Biochemist: This largely helical face of toxin YoeB mixes greasy side chains with acids and bases, so a binder must cover nonpolar surface without burying charges unpaired. Ours is an antibody Fv.

The target sequence is: MAKKVRWTTIAINDRVAIYKYWLLRNQSDHFPEKLEQLFEKSAFLISIFPKIGAQTNYRNVYSKVVREYKIFYRITEDEIQILRVWDSRRNPDSLAL

The starting design is: VH: QVQLVQSGAEVKKPGASVKVSCKASGYNPLIDKVHWVRQAPGQGLEWMGRIITELGHTKYAPRLQDRVTMTRDTSTSTVYMELSSLRSEDTAVYYCARPIKTFRFGTDYWGQGTTVTVSS VL: DVVMTQSPLSLPVTLGQPASISCKSSQSLVDSDGDNYLNWFQQRPGQSPRRLIYEASNRVSGVPDRFSGSGSGTDFTLKISRVEAEDVGVYYCMQSLESPWTFGQGTRLEIK

Modelled complex:
């Protein structure tokens, strides 16, 4: 049974920032559109299989790799909360959940 | 129900400008791209450009880039296409379109078209 | 600009019979991931265009399954397995890999 998925404001801002970065870097919306499709597909997959990602040190928080990024999410009784979309190449010390 | 409603028909003289609006209702995607496509009488389709409304980022067909400007008003979910220095060959039906966005959205939305006639 | 060439430009078809439209691009429409950026549109008389197929072979939601797309690279085909009266109109292929996006000349489908 698919759980409801809620993107937090921070996670939404992460997606927009990533989109803008690749749009400006490549002068093309081709790759950022592909990333958006992958992020949405991953969220849907998580809604069906909530524990598909790797467990983190935070209670009920998991991460799923999508290309160069990680989707961090929390599983609750009622929903999946997408917390961050994080560039896996960045210093993990700057990550706040 | 999603609808794209465009402003009404316009008759213009050569050298003038036209500004066509495209208002969305029932549709609010995270990354919203609006494309403009025109069709001269009896002719095929010509892509004019697009605007990514959240970012205000535009890209225009090279043939039109010196004369076309696309802007947006996010408070009303409206996008504008302005074409300046009009010529008779700019006579066409102008369409706005919001193409397929994501894995979960499987269809485009198109406005009804706006007829712009350029004549002396 | 990528040139899109359709054939035939006029396609009279008997009701209930199959139809096939060819589209050729002047450049490959395959990106680095292997995806084909070829689209098919239908424009019924007096109406706005409507996308039927994206990425060469994927039907848009709500498009009848009698419509199918195939092909890769530079050669693409739209097929209608059994033409119905509502299918009358002009069909366009369009590439969305490179700016500016470009359309084929259109194929006018009519019931004979």
């Amino acid at each position: 049974m698919a759980k409801k998925v809620r993107w937090t404001t921070i996670a939404i801002n992460d997606r927009v920032a990533i989109y803008k970065y690749w749009l400006l870097r490549n002068q093309s919306d081709h790759f950022p559109e592909k990333l958006e499709q992958l992020f949405e597909k991953s969220a849907f997959l998580i809604s069906i299989f909530p524990k598909i990602g790797a467990q983190t040190n935070y209670r009920n928080v998991y991460s799923k790799v999508v290309r160069e990024y990680k989707i961090f999410y929390r599983i609750t009784e009622d929903e999946i909360q997408i917390l961050r979309v994080w560039d896996s190449r960045r210093n993990p010390d700057s990550l706040a959940l | 129900q999603v609808q794209l409603v465009q402003s009404g028909a316009e008759v213009k003289k050569p050298g003038a400008s036209v500004k066509v609006s495209c208002k969305a209702s029932g549709y609010n995607p995270l990354i919203d791209k609006v494309h403009w496509v025109r069709q001269a009488p009896g002719q095929g389709l010509e892509w004019m450009g697009r605007i990514i409304t959240e970012l205000g980022h535009t890209k225009y067909a090279p043939r039109l880039q010196d004369r076309v400007t696309m802007t947006r008003d996010t408070s009303t979910s409206t996008v504008y296409m302005e074409l300046s220095s009009l010529r008779s060959e700019d006579t066409a039906v102008y369409y706005c379109a919001r193409p397929i966005k994501t894995f979960r959205f499987g269809t485009d939305y198109w406005g009804q078209g706006t007829t712009v006639t350029v004549s002396s | 600009d990528v040139v899109m060439t359709q054939s035939p430009l006029s396609l009279p078809v008997t009701l209930g019979q199959p139809a096939s439209i060819s589209c050729k691009s002047s450049q490959s429409l395959v990106d680095s991931d292997g995806d084909n950026y070829l689209n098919w549109f239908q424009q019924r008389p007096g109406q706005s265009p409507r996308r039927l197929i994206y990425e060469a072979s994927n039907r848009v939601s709500g498009v009848p399954d009698r419509f199918s797309g195939s092909g890769s690279g530079t050669d693409f085909t739209l097929k209608i397995s059994r033409v119905e009266a509502e299918d009358v109109g002009v069909y366009y292929c369009m590439q969305s890999l490179e700016s500016p996006w470009t359309f084929g000349q259109g194929t006018r489908l009519e019931i004979k």

Structural biologist: All structures and outcomes here are computed, with a prediction rather than an assay deciding each comparison. Binder residues are marked HC or LC, for heavy or light chain, and unmarked residues are the target's. Numbering is sequential along each chain.

Biochemist: HC Leu30 rests against Ile12, Arg15 and Val16. Does binding go down with HC L30W?

Structural biologist: Yes, predicted binding falls sharply. The tryptophan only grazes Ile12, Arg15 and Glu40, and hydrogen bonds to Gln27 and His30 disappear elsewhere. The ring is probably too bulky.

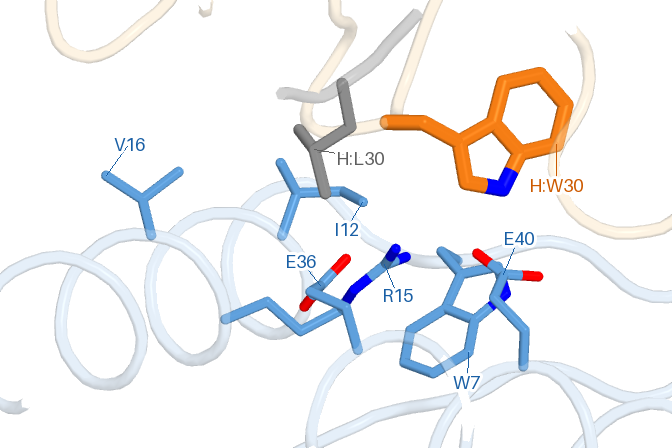
HC L30W near Ile12, Arg15 and Val16, with the old side chain gray, the new one orange and target residues blue. In every panel, a dashed line is a polar contact in that particular model; a bond that most other predictions lack is treated as absent in the text.

Biochemist: HC Arg50 forms a salt bridge with Asp29. Is HC L30V/R50P, which also shortens that leucine, a poorer binder?

Structural biologist: No, it is predicted to be equivalent. Valine keeps Ile12 and Arg15 but misses Val16, while proline makes no lasting contact. The bridge seems dispensable in this combination.

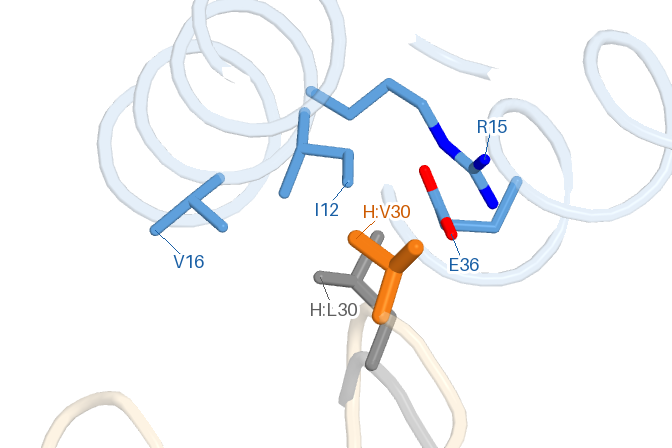
HC L30V beside Ile12, Arg15 and Val16.

Biochemist: LC Asp33 pairs with Lys34. Would LC D33Y tighten or loosen the grip?

Structural biologist: Neither, in the prediction. Tyrosine lies against His30 and Lys34, perhaps making up for the lost charge pair.

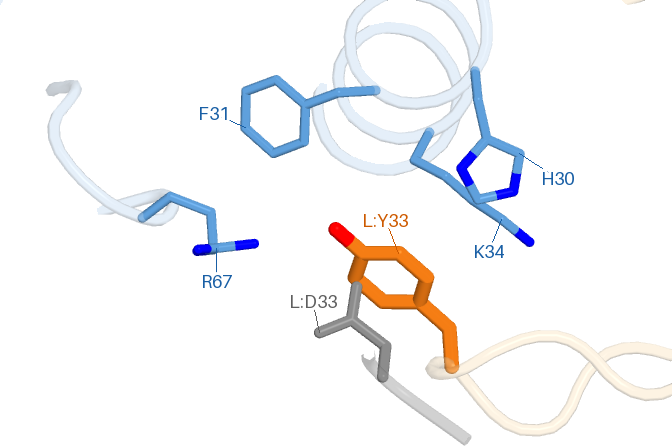
LC D33Y with His30, Phe31 and Lys34.

Biochemist: HC Lys33 bridges to Asp29 and Glu33, and HC Leu55 touches Lys20. How does HC K33R/L55D stack up against the start?

Structural biologist: Far behind on predicted binding. The mutant has no reliable pose, so contacts cannot say which substitution is responsible.

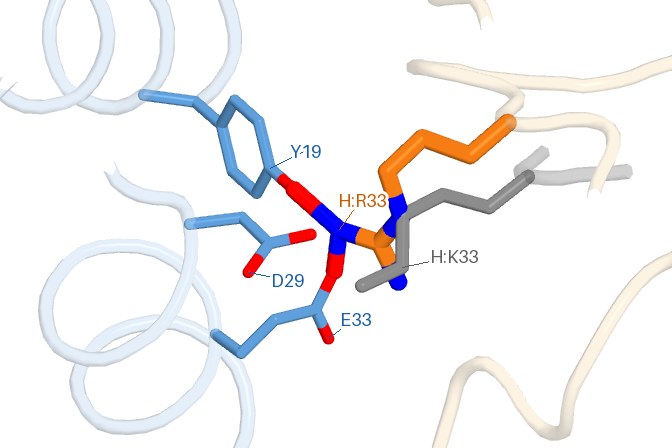
HC K33R with Tyr19, Asp29 and Glu33.

Biochemist: HC K33V/P99F replaces that bridging lysine and a proline with no steady contact. Does it reduce affinity?

Structural biologist: No, it raises predicted affinity and becomes the working design. Valine merely brushes Glu33, and phenylalanine has no lasting hold on the target, so the contacts leave the gain unexplained.

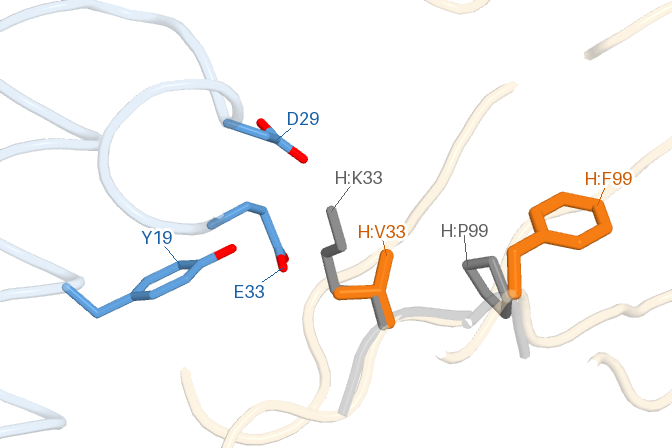
HC K33V/P99F with Tyr19, Asp29 and Glu33.

Biochemist: Here HC Ile52 touches Tyr19, and HC Phe103 lies against Glu40, Lys41 and Phe44. Does binding drop with HC I52N/F103Q?

Structural biologist: Yes, modelled binding drops steeply, with no trustworthy pose. Making two nonpolar contacts polar plausibly costs packing, though their effects cannot be separated.

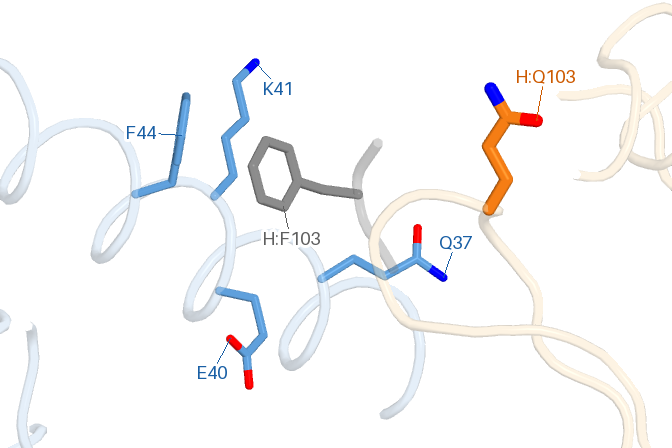
HC F103Q laid onto the earlier design's pose, near Glu40, Lys41 and Phe44.

Biochemist: HC R50Y replaces the arginine paired with Asp29. Is this mutant a poorer binder?

Structural biologist: Yes, it is predicted to be much poorer, and its placement is uncertain. Since proline is tolerated in the earlier pair, I suspect the ring's bulk more than the missing charge.

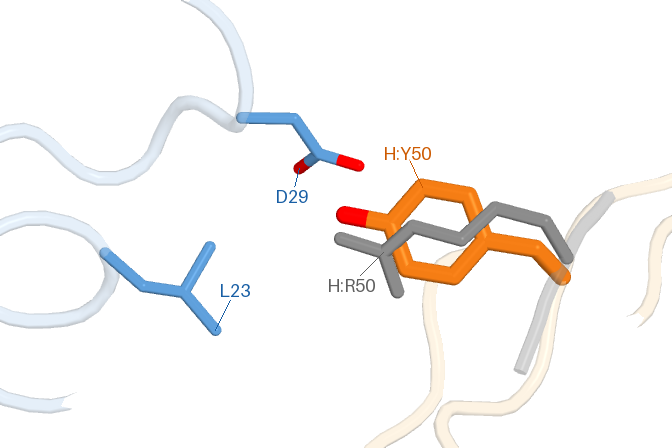
HC R50Y laid onto the earlier design's pose, beside Leu23 and Asp29.

Biochemist: HC Val33 brushes Glu33, and HC Phe105 has no steady contact. Would HC V33K/F105G tighten or loosen the grip?

Structural biologist: Tighten it, by prediction, and this becomes the working design. Lysine regains its bridges to Asp29 and Glu33, while glycine makes no stable contact. The bridges may help, or glycine may let its loop settle differently.

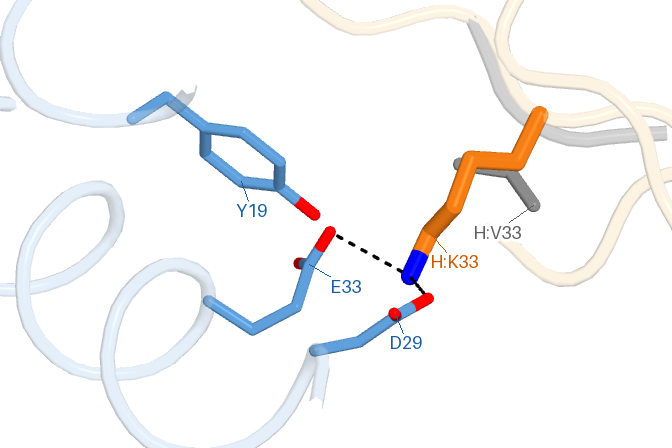
HC V33K with Tyr19, Asp29 and Glu33.

Biochemist: HC Ile31 leans on Tyr19. How does HC I31F compare with the working design?

Structural biologist: Roughly level in computed binding. The ring adds Val16 and Glu36, but HC Leu30 lets go of Val16, so gains and losses may cancel.

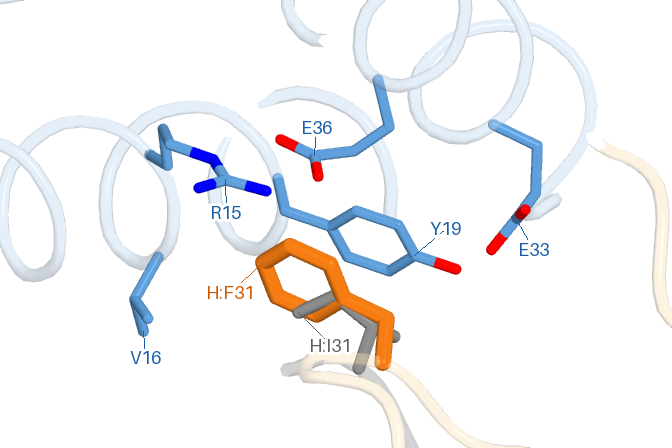
HC I31F among Val16, Tyr19 and Glu36.

Biochemist: HC Glu54 has no regular partner on the target. Does HC E54R reduce affinity?

Structural biologist: No, predicted affinity rises, and the substitution is carried forward. Arginine settles against Val16, probably using its long aliphatic stem. The charge reversal might contribute, although no new salt bridge appears.

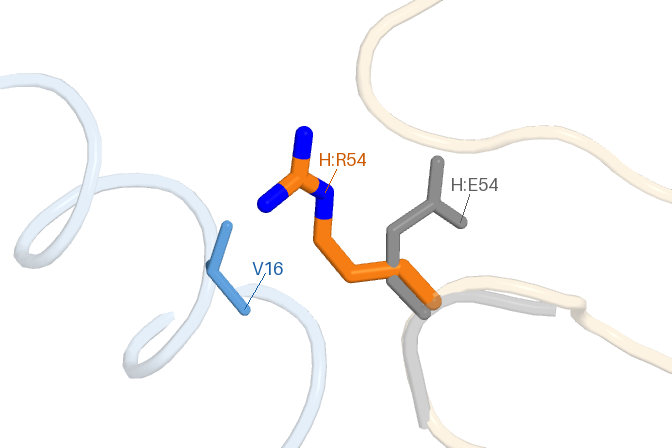
HC E54R beside Val16.

Biochemist: HC Lys33 now hydrogen-bonds to Tyr19 besides bridging both acids, and HC Arg50 still pairs with Asp29. Does binding go down with HC K33Y/R50Y?

Structural biologist: Yes, a long way in the prediction. HC Tyr33 hydrogen-bonds to Tyr19 and Asp29, but HC Tyr50 hardly reaches Asp29, and the bridges from both positions vanish. Given its earlier result, HC R50Y alone could explain this.

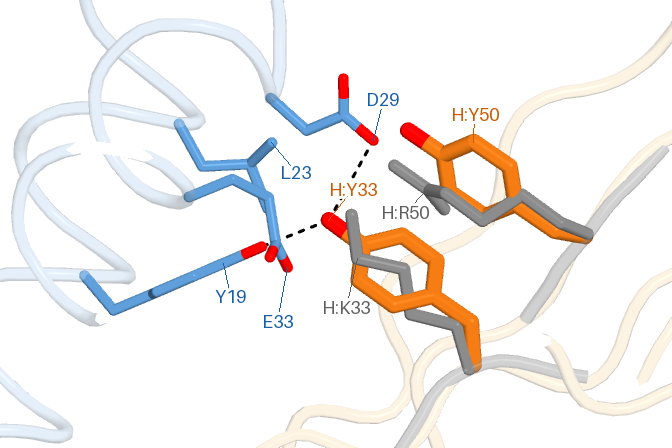
HC K33Y/R50Y with Tyr19, Leu23, Asp29 and Glu33.

Biochemist: HC Asn28 lacks a steady contact, while HC Ile31 touches Tyr19. Is HC N28T/I31L a poorer binder?

Structural biologist: No, it is modelled as equivalent. Threonine finds no partner, and leucine keeps Tyr19 and adds Glu36, apparently doing much the same job as isoleucine.

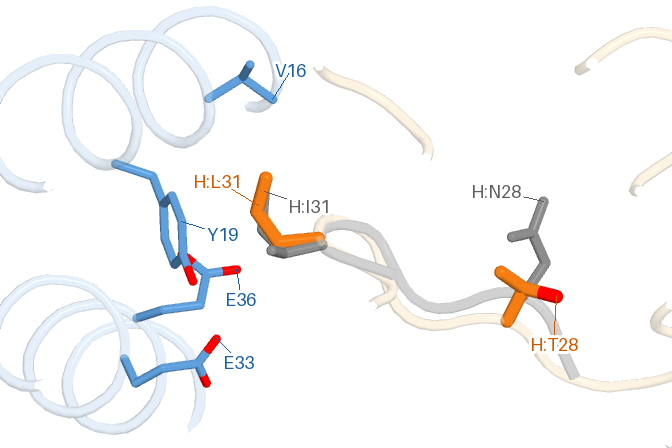
HC N28T/I31L with Val16, Tyr19 and Glu36.

Biochemist: HC K33A/T107E replaces the lysine serving Tyr19, Asp29 and Glu33, plus a threonine without lasting contacts. Is the grip tighter or looser?

Structural biologist: Likely neither, by prediction. Neither new residue engages the target steadily, but HC Lys59 picks up a bridge to Asp29, which may compensate.

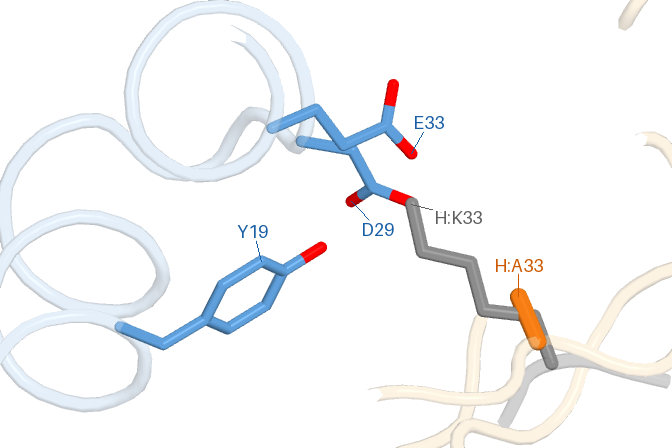
HC K33A with Tyr19, Asp29 and Glu33.

Biochemist: HC Lys101 lies against Gln37, and LC Leu97 meets His30 through packing and a backbone hydrogen bond. How does HC K101Y/LC L97N stack up?

Structural biologist: About level with the working design on predicted binding. Tyrosine skims Gln37, and asparagine keeps only the backbone bond, suggesting that the lost packing matters little.

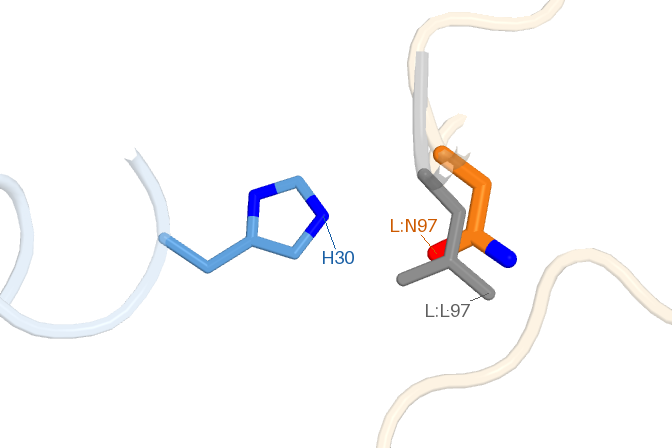
LC L97N beside His30.

Biochemist: HC I31F/G105T changes the isoleucine on Tyr19 and a glycine with no stable contact. Does it reduce affinity?

Structural biologist: No, expected affinity stays about the same. Phenylalanine again adds Val16 and Glu36, while threonine finds no partner. Hydrogen bonds to Tyr19 and His30 are lost elsewhere, possibly offsetting the extra packing.

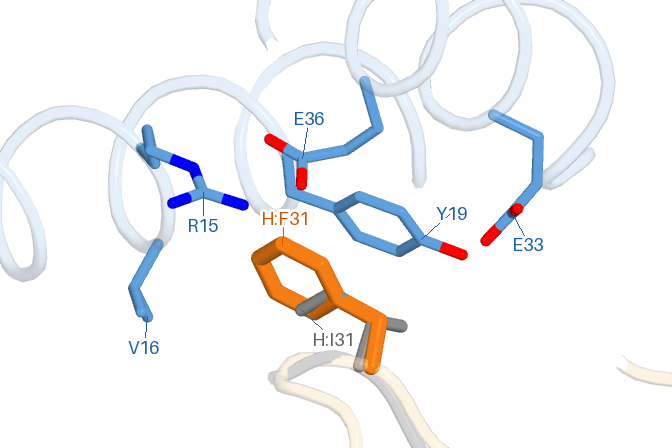
HC I31F with Val16, Tyr19 and Glu36.

Biochemist: HC Phe103 covers Glu40, Lys41 and Phe44. Does binding fall with HC F103W?

Structural biologist: No, predicted binding stays level. Tryptophan keeps those contacts and adds Gln37, so either aromatic ring seems to fit.

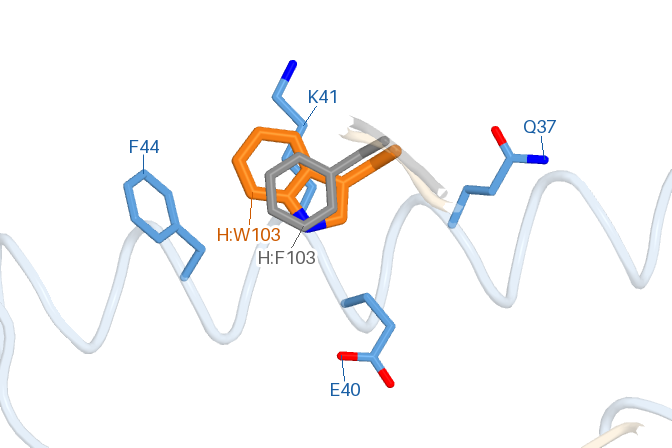
HC F103W against Gln37, Glu40, Lys41 and Phe44.

Biochemist: Which design comes out best overall?

Structural biologist: The one differing from the start by HC E54R/P99F/F105G, with HC Lys33 restored. It is predicted to bind far better than the start, with a confidently modelled interface.

Its sequence is: VH: QVQLVQSGAEVKKPGASVKVSCKASGYNPLIDKVHWVRQAPGQGLEWMGRIITRLGHTKYAPRLQDRVTMTRDTSTSTVYMELSSLRSEDTAVYYCARFIKTFRGGTDYWGQGTTVTVSS VL: DVVMTQSPLSLPVTLGQPASISCKSSQSLVDSDGDNYLNWFQQRPGQSPRRLIYEASNRVSGVPDRFSGSGSGTDFTLKISRVEAEDVGVYYCMQSLESPWTFGQGTRLEIK

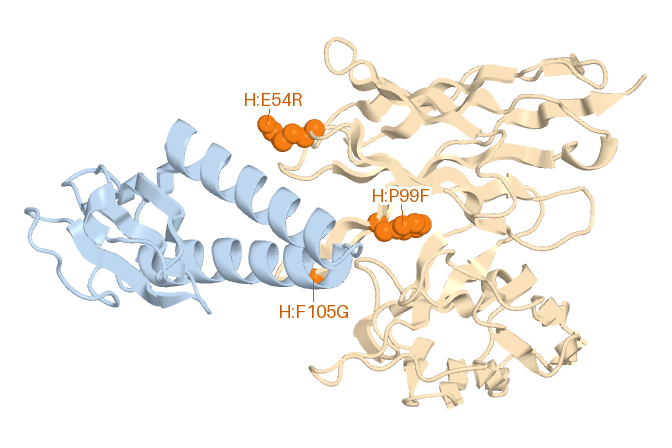
The final complex, with the target pale blue, the binder pale orange and side chains that differ from the start as orange spheres.

Biochemist: What does this target want from a binder?

Structural biologist: The predictions favor nonpolar packing along its helices: a modest aliphatic residue at HC 30 near Arg15, a hydrophobic one at HC 31 on Tyr19, and an aromatic at HC 103 against Phe44. Arginine at HC 54, on Val16, is the only gain traced to a single substitution. HC Phe99 and HC Gly105 are favored together, though neither steadily touches the target.

Complementary charges accompany that packing. HC Lys33 and HC Arg50 face Asp29, with the lysine also reaching Glu33, while LC Asp31, LC Asp33 and LC Asp35 surround Lys34. Some mutants give up the bridges at HC 33, HC 50 or LC 33 without a predicted penalty, so fit may matter more than any one charge pair.

The predictions argue against tryptophan at HC 30 and tyrosine at HC 50. They also disfavor HC I52N/F103Q and HC K33R/L55D, pairs that both swap nonpolar contacts for polar groups.